Variants of a minibinder against a YdaT domain-containing protein

The target was a bacterial toxin YdaT domain-containing protein, or possibly one domain of it. Its binding site was a largely helical surface of nonpolar side chains with several charged ones among them, and the starting design was a 79-residue minibinder that faced it with two helices. All structures and binding effects described here were computed, and none was measured.

Target sequence: MINRNQPDPADKHDQIRAAVRAWSASLDNQDVVAGIIVEEWERQGGAGLDFPDDLSRKRQKLFRWLDSDTGYARENIRQLTPAILAVLPMEFRGRLIGQDCFMTRFAAMEKEISEAKQAVMLNAPKHQLVKEVREGIEHLLNMLPGDAVVQVLSGIAAIAPGVM

Starting binder sequence: SDPEVEFLKHLLAYLTTFSDAFTELIKRGAPQYKISYVIDRLGEYLIELAKLDPKSEEDAEKARQLANQFAEEMRRFLQ

Predicted complex (target, then binder):
């Protein structure tokens, strides 16, 4: 029997349910969480999901879909997912977006920044400074959306050859 | 001074600005859309920096200006 507080890693709907429920539990307030999600969905230009103005009704509708396994509920949550991901506090995102991978990439970038600062202070040879800055940029590129990466790589070849 | 070394120091300052801004957002428990905003702005500045010639003294100065603009934008955003 699957415990709803331990999501199936292969099931995005289950992962989103668990993350949103953990967030609402941390606030002891489902209404606030639903309001924030619906407000962001509307700000993103969402259409086709009919949310009432009443906050309690928004909560009821959202959490009914989160807790349902029907194709209708799953499709509605799939449409809401970009808004949910946009507002979900970082501490609850780890299971959804590979938070360990993102924070690992950020920590690797910080390590390269620290090494580059040391190279500057110690007047290291230019090729070492290039290497450290390139490695920092490489880790930064691993954190960017793919379309931004393409634009950056087409322009960055002169700065950091071999980043590809 | 070597313009390429100065350019690389400005890239380093730019990366440091992002690291500090991201760390501050994490300390505040900021929602994802604020983090995404910072990442989008980071990407826009990196695209502009990537157009510059690191061996050009003129472009090393442009890199300094971009890094400073990004730092000021992040400072205002985090206020």

Each candidate was made from, and compared with, the best design so far, called the parent. The first edit, D2Q, was predicted to reduce affinity for the target. Binder Asp2, in the loop before the first helix, had formed a salt bridge with target Lys126. Neutral glutamine cannot form that ion pair, which may explain the loss, although the candidate could not be placed reliably on the target.

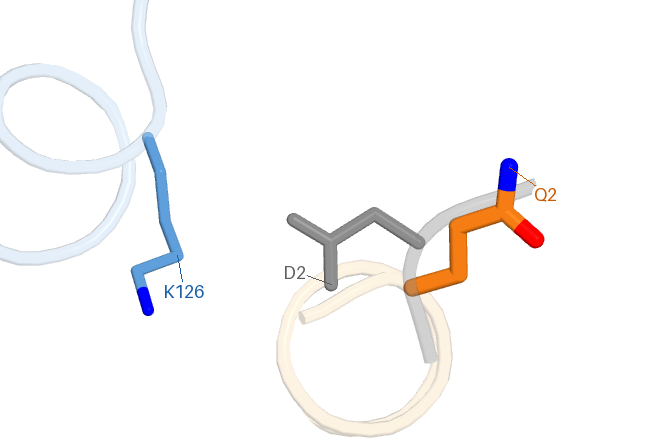
The D2Q edit beside target Lys126, with the old side chain in gray, the new one in orange and the target residue in blue. These views use one predicted model apiece and draw its polar contacts as dashes; a bond that most other predictions lack is treated as absent in the text.

With T23R, predicted binding held steady. In the first helix, binder Thr23 had made a hydrogen bond to target Glu110. Arginine formed a salt bridge with that glutamate and also rested against target Phe106, but these contacts brought no clear gain and the parent was retained.

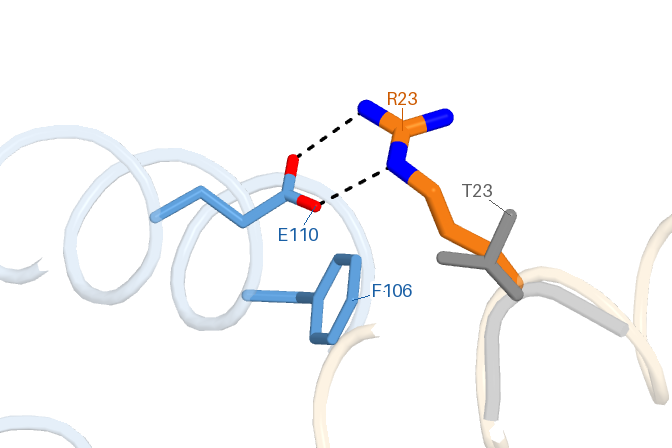
The T23R edit with target Phe106 and Glu110.

When D2Y and P31M were made together, binding was expected to be poorer. Binder Pro31, in a loop, had no consistent target contact, whereas replacing Asp2 again removed a negative charge beside target Lys126. The charge was the likelier cause, but the edits were not separated and the bound arrangement was uncertain.

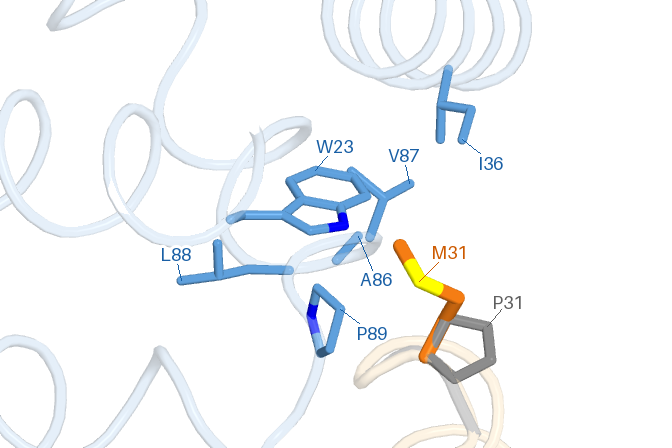
The P31M edit, overlaid on the parent's pose, with target Trp23, Ile36, Ala86, Val87, Leu88 and Pro89.

The candidate carrying E4I and T16Y was expected to bind more weakly than the parent. In the first helix, binder Glu4 had formed a salt bridge with target Lys126, and binder Thr16 had lain against target Lys117. No dependable pose emerged, and either the lost charge or the bulk of tyrosine could have been responsible.

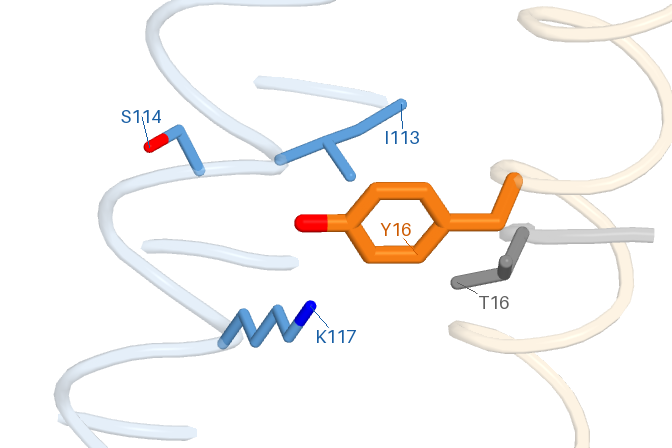
The T16Y edit with target Ile113, Ser114 and Lys117.

G43L with L52V was predicted to preserve affinity. Neither original residue had a stable target contact. Binder Leu43, in the second helix, reached target Leu144 and Ala148, while Val52, in a binder loop, grazed target Ile159. Elsewhere, binder Leu11 gained target Ile137 and binder Leu46 lost target Leu140. The added nonpolar contact gave no net benefit, and neither edit was kept.

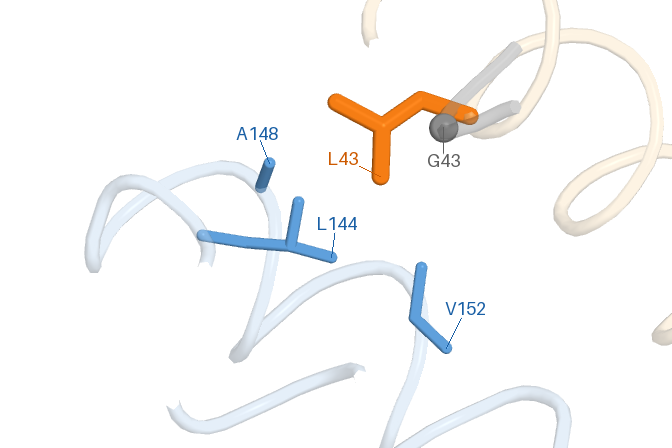
The G43L edit with target Leu144, Ala148 and Val152.

With E4R and F7M, modelled binding weakened sharply. Arginine put a positive charge where binder Glu4 had paired with target Lys126, and methionine replaced the first-helix ring that had touched target Ile159. Charge repulsion was a plausible cause, but the candidate had no well-defined pose and the loss of binder Phe7 may also have mattered.

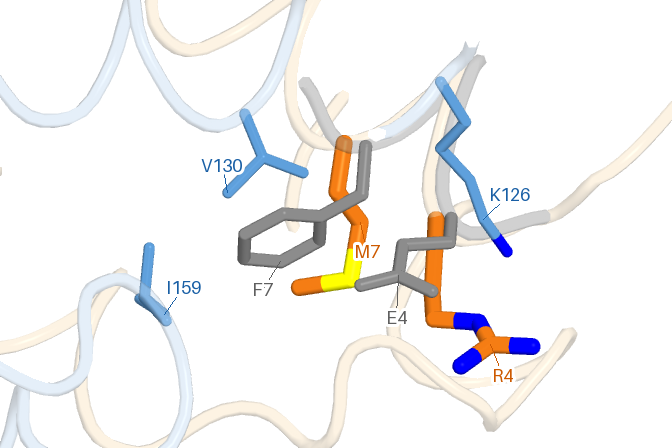
The E4R and F7M edits, overlaid on the parent's pose, with target Lys126, Val130 and Ile159.

When L8K and A50I were combined, binding was predicted to be far poorer. Binder Leu8, in the first helix, had sat against target Leu129, Val130 and Val133, and binder Ala50, in the second, against target Gly155. A charge on that nonpolar patch or a branched side chain so near the target backbone could each have been disruptive, and no reliable pose distinguished the two.

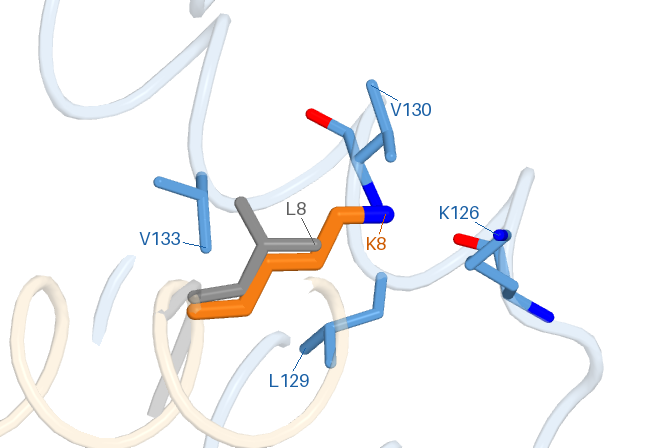
The L8K edit, overlaid on the parent's pose, with target Lys126, Leu129, Val130 and Val133.

The E4D and S19F candidate was expected to bind more weakly. Its placement was uncertain, but aspartate, though still acidic, may have been too short to engage target Lys126 as glutamate had. In the first helix, binder Ser19 had touched target Phe106 and hydrogen-bonded to target Glu110, a bond that a phenylalanine side chain cannot make.

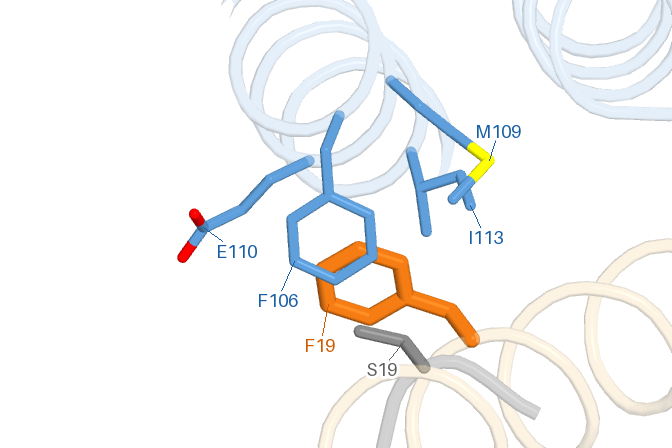
The S19F edit with target Phe106, Met109, Glu110 and Ile113.

S19R with L42G was predicted to leave affinity about the same. Binder Arg19 contacted target Phe106 and Ile113 and formed a salt bridge with Glu110, but lay near the target's positive Lys117. Glycine removed the contact of binder Leu42, in the second helix, with target Leu140, which binder Tyr14 now touched. Gains and losses may have balanced, and the starting design remained the parent.

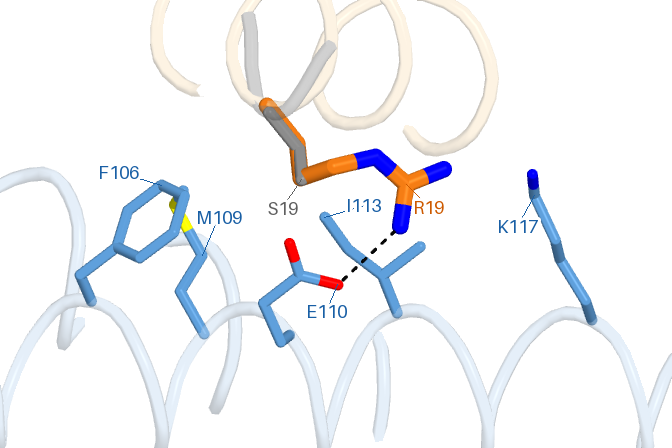
The S19R edit with target Phe106, Met109, Glu110, Ile113 and Lys117.

With F18R and I35V, computed binding weakened greatly. Binder Phe18, in the first helix, had nestled among target Phe106, Met109 and Leu140, while binder Ile35, in the second, had no lasting target contact. Putting a charge into that nonpolar cluster was the more probable cause, though the edits were not tested apart and the pose was unresolved.

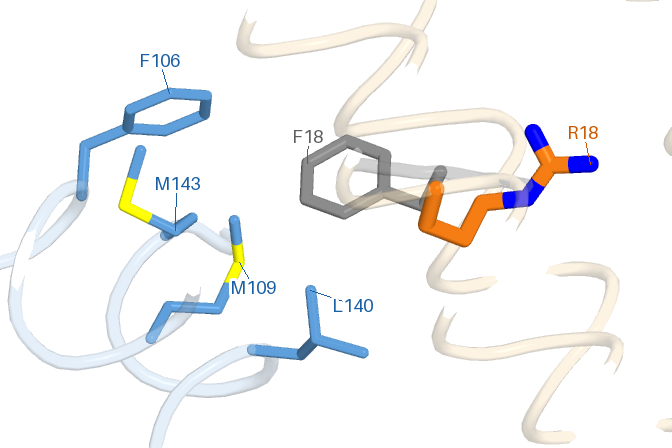
The F18R edit with target Phe106, Met109, Leu140 and Met143.

When F22L was made, binding was expected to be comparable. Binder Phe22, in the first helix, had spanned target Phe102, Met103 and Phe106, whereas leucine reached only Phe106. Binder Phe18 and Ser19 lost contact with that ring while binder Ile26 gained it, perhaps in compensation. The candidate did not replace the parent.

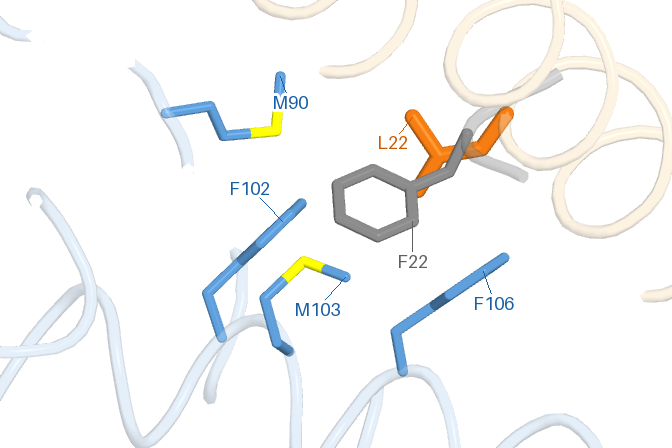
The F22L edit with target Met90, Phe102, Met103 and Phe106.

The L8A candidate was expected to bind far more tightly, and it became the parent. Alanine kept the contact with target Leu129 but gave up Val130 and Val133. Further along the helix, binder Tyr14 gained target Leu140 and binder Leu15 gained target Met109. The smaller, still nonpolar side chain may have let the helix settle more favorably against the target.

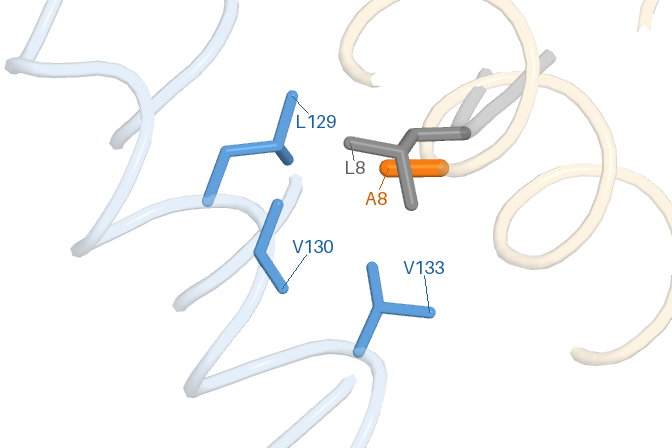
The L8A edit with target Leu129, Val130 and Val133.

F22L with L42G was predicted to enhance affinity, and both edits were carried forward. Binder position 22 again lost target Phe102 and Met103, and position 42 lost target Leu140. In exchange, binder Ile26 reached target Met103 and Phe106, and binder Ile39 reached target Leu144, suggesting that reduced bulk let neighbors approach. Both edits had appeared in neutral candidates earlier, so the gain may have depended on their pairing or on binder Ala8.

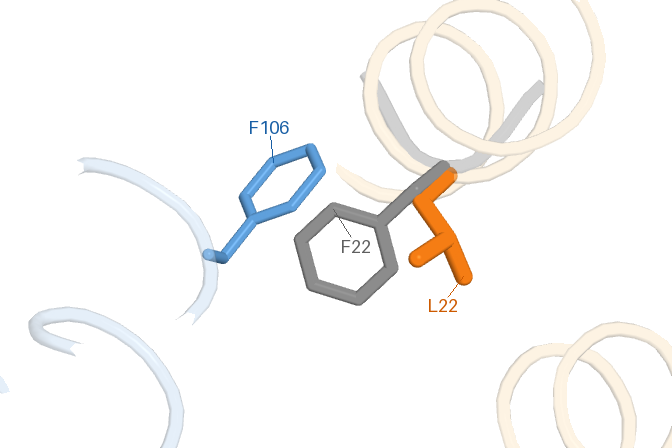
The F22L edit with target Phe106, the earlier binder overlaid on the new pose.

With L15A and T23R, modelled binding improved, and this candidate became the parent. Binder Leu15, in the first helix, had contacted target Met109, Ile113, Gly136, Ile137 and Leu140, of which alanine kept only Ile113. Binder Arg23 turned a marginal contact into packing against target Phe106 and a salt bridge with Glu110. Among other shifts, binder Ala8 moved from target Leu129 to Val133, and binder Leu11 gained target Ile137. The ion pair or a resettled helix could have helped, but neither edit was tested alone on this parent.

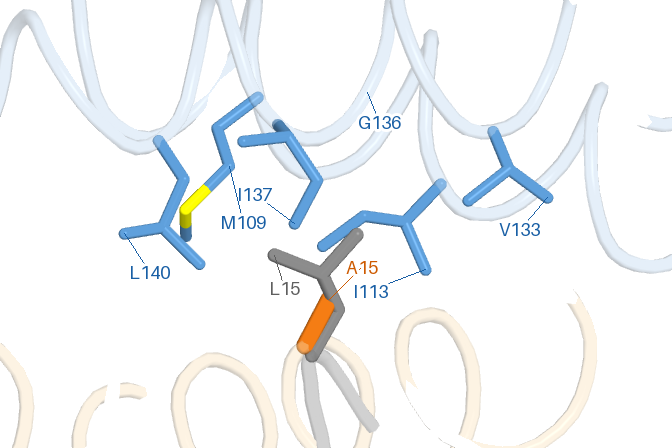
The L15A edit with target Met109, Ile113, Val133, Gly136, Ile137 and Leu140.

When R23S and I35F were combined, binding was predicted to be comparable, and the parent was kept. Binder Ser23 lost the salt bridge to target Glu110 and only brushed Phe106, while binder Phe35 lay against target Phe102 as isoleucine had in the parent. Either the salt bridge contributed little or the larger ring offset its loss; the contacts did not settle which.

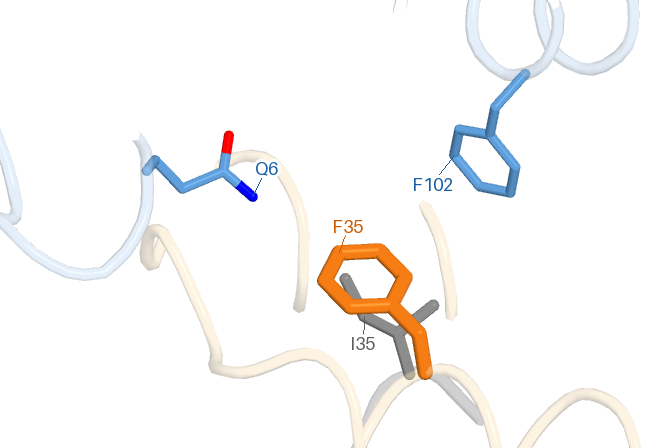
The I35F edit with target Gln6 and Phe102.

The best design overall carried L8A, L15A, F22L, T23R and L42G. It was predicted to bind far better than the starting design, and its interface was modelled with confidence.

Final binder sequence: SDPEVEFAKHLLAYATTFSDALRELIKRGAPQYKISYVIDRGGEYLIELAKLDPKSEEDAEKARQLANQFAEEMRRFLQ

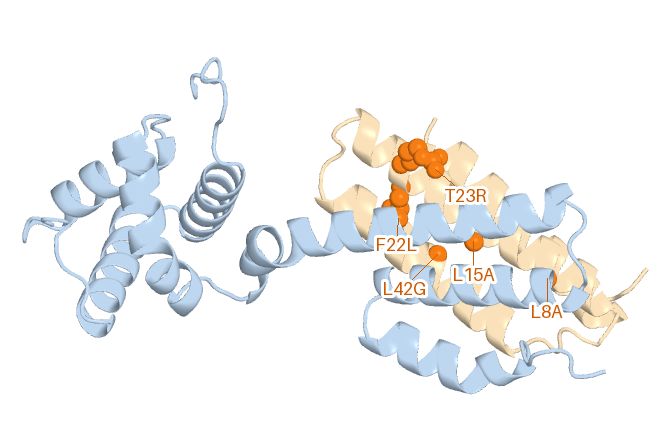
The final complex, with the target in pale blue, the binder in pale orange and the side chains that differ from the start as orange spheres.

Taken together, the predictions favored a nonpolar binding face with acidic residues at one end, where binder Asp2 and Glu4 paired with target Lys126. In the middle, binder Leu11, Tyr14, Phe18 and Leu46 covered the nonpolar surface around target Met109, Val133, Ile137 and Leu140. At the other end, binder Leu22, Ile26 and Ile35 met the patch formed by target Phe102, Met103 and Phe106. Near target Glu110, binder positions 19 and 23 accepted either a small polar residue or arginine, with no clear need for a salt bridge.

The predictions also favored less bulk at several binder positions, most clearly alanine at position 8 and, in combination with other edits, alanine at 15, leucine at 22 and glycine at 42. They disfavored removing or reversing the negative charge beside target Lys126, placing positive charges at binder positions 8 or 18, and putting bulky hydrophobic side chains at positions 16, 19 or 50, although most of these cautions rested on paired edits.